The target is a DUF559 domain-containing protein from an unclassified Arthrobacter.

Target sequence: MAVINFASDLSGSAGESISRAKMFQFGFPAPVLQQPFVLRDRRKAKVDFWFEEQRVVGEFEGKGKYLRADGGAGLSIQQRVMKEKAREDQIRAQGVGFVRWEWDEMMNRQQFIHLLRRAGLPRK

Starting minibinder: SKEELERRLARLIDDFEEELERFMEEFEEAKRTGKLEEVARRFDRLVARFERRSRYLMRRIEQ

All structures and binding effects described here were predicted by computation, not measured in a lab.

## Variant 1: F23I, V47N, I61F

Predicted binding was far weaker with these three swaps. In the starting design, binder F23 lay against target F6, I61 lay against target F24, and V47 only grazed target S13, A14 and S17. The variant had no reliable pose, so its contacts could not show which swap did the damage. The starting design remained the parent.

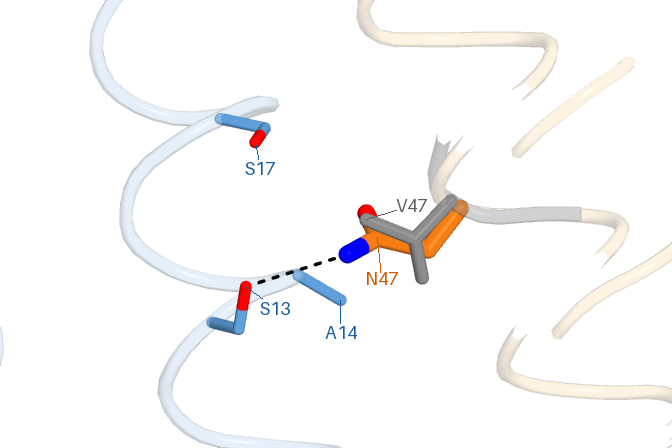
V47N beside target S13, A14 and S17, with the old side chain in gray, the new one in orange and target residues in blue. These views use one predicted model apiece and draw its polar contacts as dashes; the discussion ignores those that don't recur across predictions.

## Variant 2: I13Q

I13Q alone ranked far lower than the parent, and the model could no longer place the binder with confidence. Binder I13, on the first helix, had nestled against target A21, K22 and Q25. Although two of those are polar, their side chains have carbon stretches that an isoleucine can cover. Glutamine probably fitted that surface poorly and brought an amide that was costly to bury. The swap was dropped.

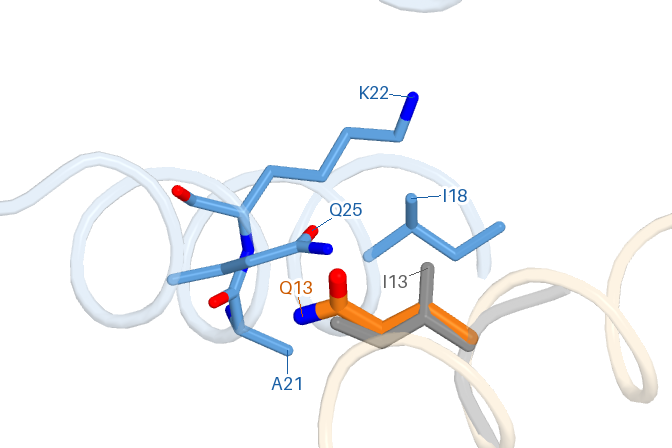
I13Q with target I18, A21, K22 and Q25, the variant overlaid on the earlier design's pose.

## Variant 3: E37L, E51D

With this pair of second-helix swaps, predicted affinity rose sharply. Binder E37 had made no lasting contact, whereas leucine reached target V3, a natural hydrophobic partner. At position 51, the shorter aspartate kept the hydrogen bond that glutamate had made to target S17. Binder D44 also settled against target L10, while binder F43 lost target F6.

The new leucine contact was a plausible contributor, but neither swap was tested alone. Both were carried into the new parent.

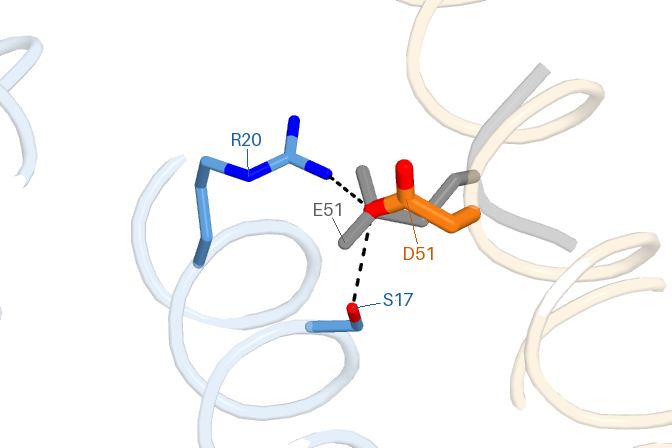
E51D with target S17 and R20.

## Variant 4: L37N, R41W

This combination was computed to be unfavorable. Asparagine at binder position 37 gave up the contact with target V3. Binder R41 had only brushed target F6, and tryptophan found no steady partner despite its size. Trading a hydrophobic contact for nothing may explain the decline, though the two effects could not be separated. The parent was kept.

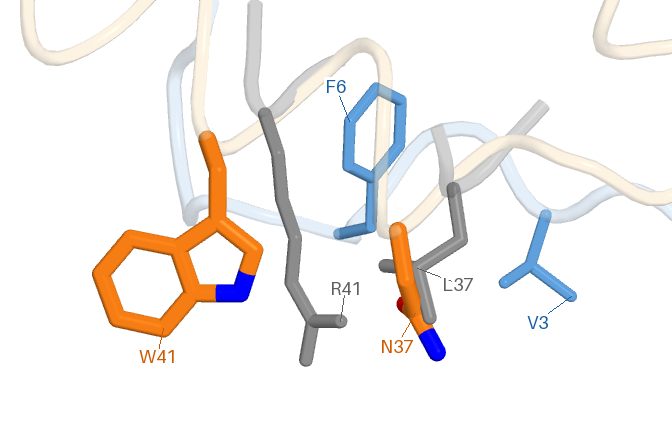
L37N and R41W with target V3 and F6.

## Variant 5: V47K

V47K ranked higher and became the parent. Valine, on the binder's second helix, had touched target A14, and lysine extended that contact to target S13. No salt bridge appeared, so the benefit probably came from reach: lysine's long carbon chain can lie across small residues while its charged tip stays in water.

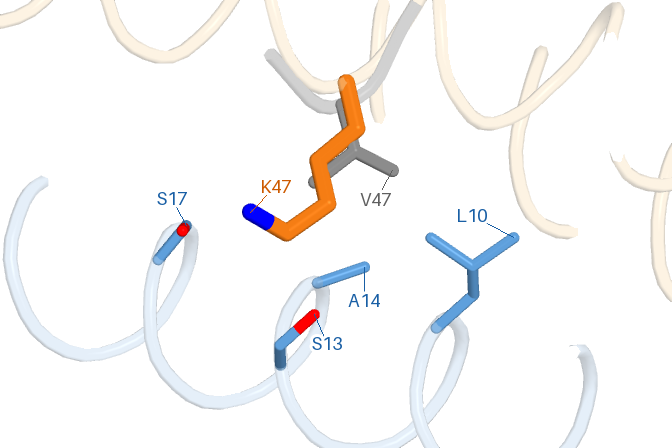
V47K with target L10, S13, A14 and S17.

## Variant 6: I13V, L37H, I61A

Predicted affinity fell with these swaps, and the pose shifted. Valine at binder position 13 only skimmed target A21, K22 and Q25, where isoleucine had sat firmly. Histidine at 37 lost what had been a light touch on target V3 in this parent, while alanine at 61 still met target F24.

Together with I13Q, this suggested that position 13 needed both hydrophobicity and enough length, although valine's own share of the loss was unknown. None of the swaps was kept.

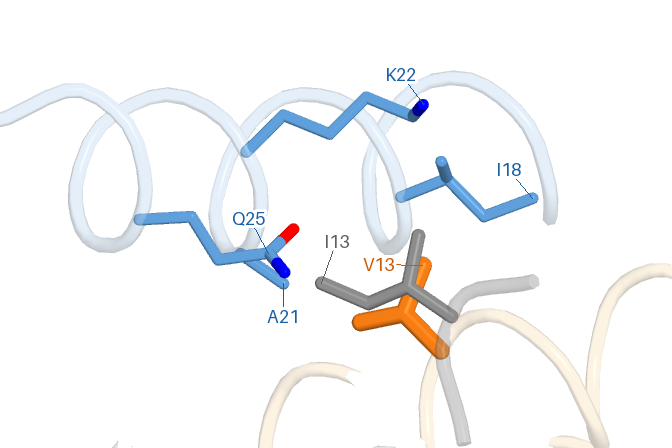
I13V with target I18, A21, K22 and Q25.

## Variant 7: M58E

Predicted binding was essentially unchanged by M58E. Like methionine, glutamate at this second-helix position lay against target F24, and it added a salt bridge to target R20. Hydrogen bonds also formed from binder S54 to target R20 and from binder K47 to target S17.

However, binder E17, D44 and K47 lost packing against target I18, L10 and A14, respectively. Those losses, and the cost of pulling charged groups from water, may have offset the gains. The parent retained M58.

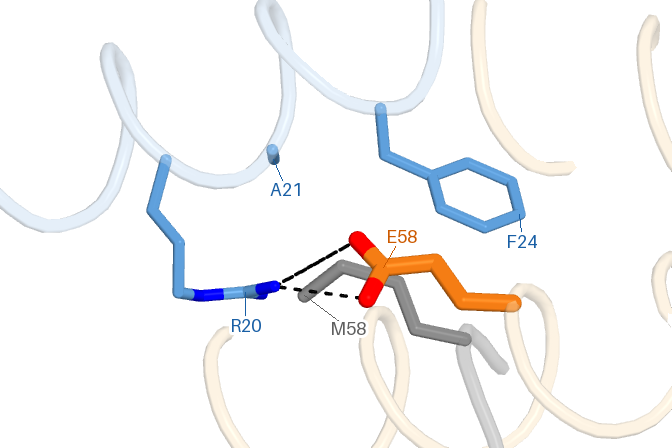
M58E with target R20, A21 and F24.

## Variant 8: L20A, E21M, F27M

These first-helix swaps were computed to be favorable. Binder E21 had lacked a steady partner, but methionine reached target W103 and M107, a hydrophobic pair well suited to a flexible, nonpolar side chain. Alanine at 20 still touched target W103, as leucine had. Methionine at 27 kept phenylalanine's contact with target A7 but let go of target L67.

Binder F23 also gained target L10 and S11, perhaps because slimmer neighbors let the helix settle. No swap could be credited individually, and all three went into the new parent.

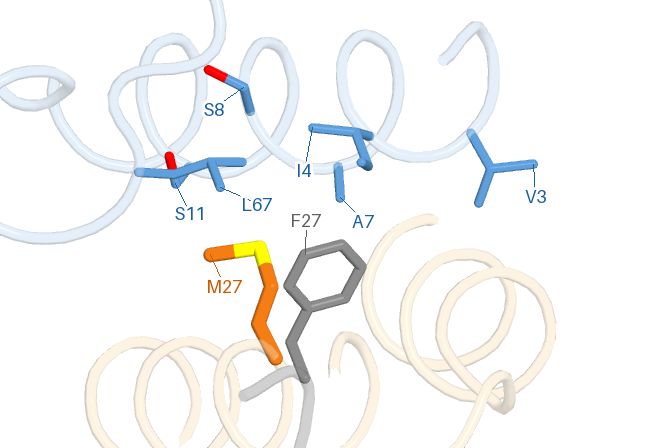
F27M with target V3, I4, A7, S8, S11 and L67.

## Variant 9: L37F, A40Q, F50L

The variant ranked far below the parent and was discarded. Binder F50 had spanned target S17, I18 and A21, but leucine reached only S17. Phenylalanine at 37 made no steady contact with target V3, and glutamine at 40 touched target F6 and L10 where alanine had met F6 and A7.

On the other helix, binder A20 and M21 both lost target W103. A smaller side chain at 50 and a larger one at 40 could each have disturbed how the helices sat.

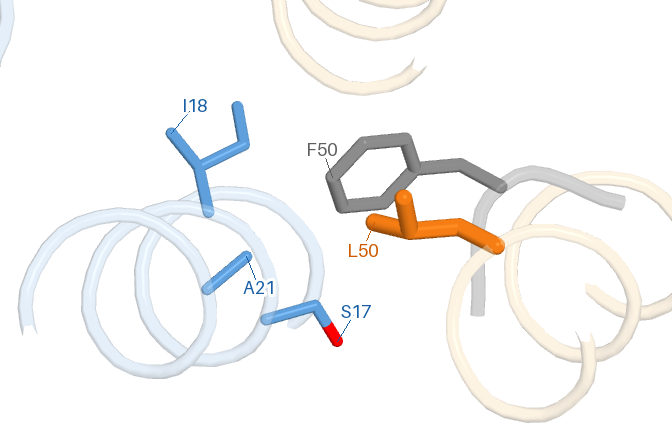
F50L with target S17, I18 and A21.

## Variant 10: F23Y, E28K, F50W

Together, these swaps left predicted affinity about level. Tyrosine at binder position 23 stayed against target L10 and S11 and hydrogen-bonded to the backbone of target A7. Tryptophan at 50 covered target S17, I18 and A21, just as phenylalanine had. Binder E28 had scarcely reached target Y66 and L67, and lysine made no lasting contact.

Both aromatic positions thus seemed to tolerate another aromatic side chain, but the parent stayed as it was.

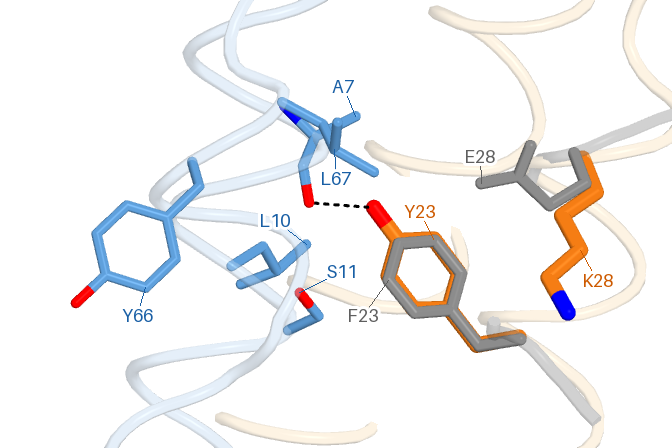
F23Y and E28K with target A7, L10, S11, Y66 and L67.

## Variant 11: K31Y

K31Y ranked about even with the parent and was not adopted. Lysine, late in the binder's first helix, had only grazed target I4 and L67, while tyrosine rested on I4. Binder L37 gained target F6, but binder F23 lost target S11. The new ring contact may have been too peripheral to matter.

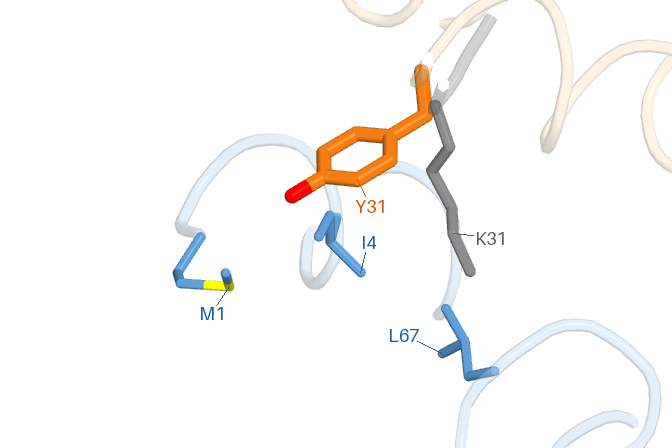
K31Y with target M1, I4 and L67.

## Variant 12: E17I, F50M

Predicted binding was much weaker for this pair. Isoleucine at binder position 17 preserved the contacts with target I18 and M107 but could not replace glutamate's salt bridge to target K22. Methionine at 50 lost phenylalanine's entire footprint on target S17, I18 and A21. Binder A20 also came away from target W103, and binder M21 from target M107.

Either swap could have been responsible, but the results with leucine, tryptophan and methionine all fitted a need for a broad aromatic face at 50. The parent was retained.

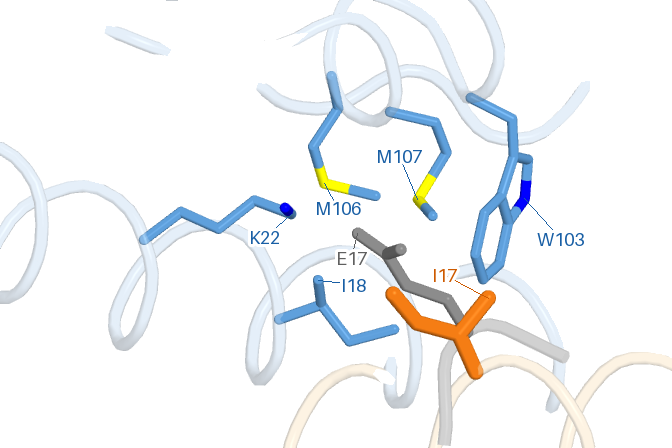
E17I with target I18, K22, W103, M106 and M107.

## Variant 13: L9W, L36M, F43W

These swaps were computed to be strongly unfavorable and were not kept. In the parent, binder L9 met target F24, L36 met target V3, I4 and A7, and F43 met target L10 and A14. The tryptophans may have overfilled their sites, but no dependable pose emerged to show that or to single out a swap.

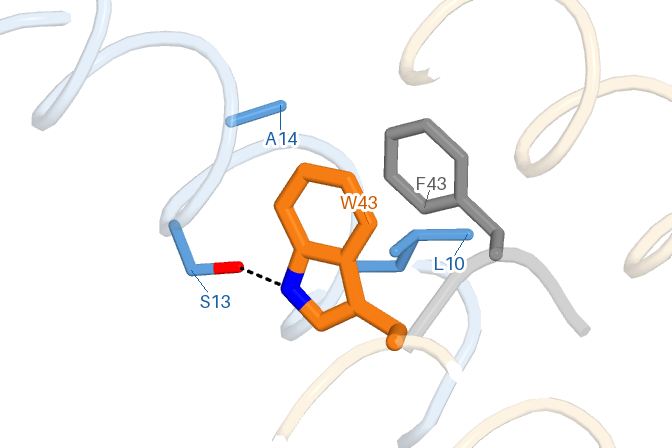
F43W with target L10, S13 and A14.

## Variant 14: R41F, S54Y

Predicted affinity fell steeply with these second-helix swaps. Both rings found partners: phenylalanine lay on target F6, which binder R41 had only brushed, and tyrosine met target A21, whereas binder S54 had just grazed target R20.

Elsewhere, binder M21 lost target W103, M24 lost target S11, and A40 lost target A7. The added bulk may have levered the binder away from its established contacts. Neither swap was carried forward.

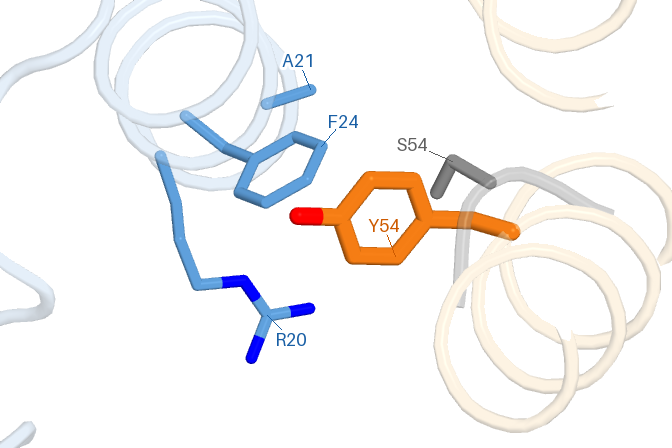
S54Y with target R20, A21 and F24.

## Variant 15: L37Y

L37Y made no appreciable difference to predicted binding, so leucine stayed. Tyrosine covered target V3 as leucine had, with no other contact changes. Since a ring was acceptable here, L37F was a less likely cause of the drop in variant 9.

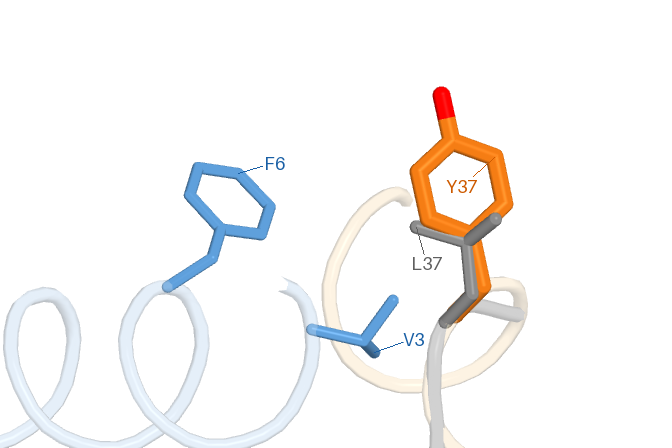
L37Y with target V3 and F6.

## Variant 16: E62Y

E62Y ranked roughly level with the parent and was not taken up. Glutamate, near the binder's C-terminus, had rested against target F24, but tyrosine only skimmed it, and binder M24 lost target S11. Putting one ring near another did not produce useful stacking.

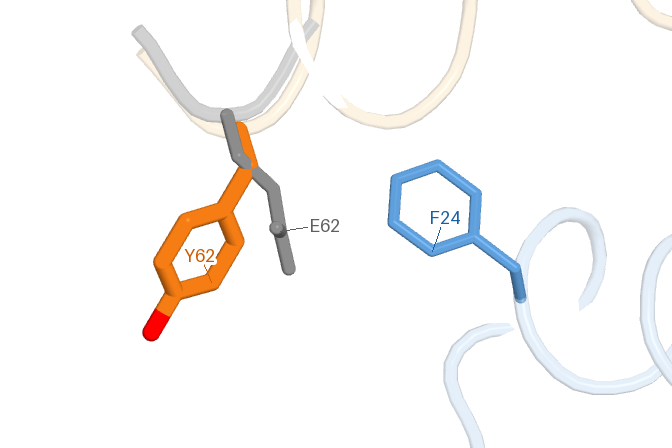
E62Y with target F24.

## The best design and what the target wants

Variant 8 was the best design overall, carrying L20A, E21M, F27M, E37L, V47K and E51D. It ranked far higher than the start and had a confidently predicted interface.

Final sequence: SKEELERRLARLIDDFEEEAMRFMEEMEEAKRTGKLLEVARRFDRLKARFDRRSRYLMRRIEQ

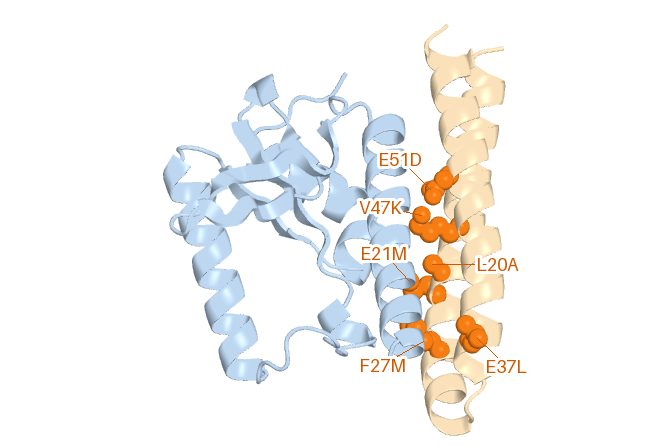
The whole final complex, with the target in pale blue, the binder in pale orange and side chains that differ from the start as orange spheres.

The predictions favored two helices laying closely fitted, mostly hydrophobic side chains along the target from V3 to Q25 and onto W103 and M107. At the core, they favored isoleucine at binder position 13 against target A21, K22 and Q25, and phenylalanine or tryptophan at 50 over target S17, I18 and A21. Lysine was preferred to valine at 47, across target S13 and A14.

The support for other positions was less direct. Binder A20 and M21 covered target W103, with M21 also reaching target M107. Leucine or tyrosine at 37 suited target V3. Binder F23, M27, L36, A40 and F43 lined the target's N-terminal stretch, while L9, M58 and I61 gathered around target F24. Acidic side chains at binder positions 17 and 51 paired with target K22 and S17, respectively.

The predictions argued against a polar or shorter residue at 13, losing the ring at 50, and adding bulk at 41 and 54 together or at 9 and 43 together, though most of that evidence came from combined swaps. An extra salt bridge from 58 or a peripheral ring at 31 or 62 brought no computed gain, so new contacts appeared worthwhile only when the central packing survived.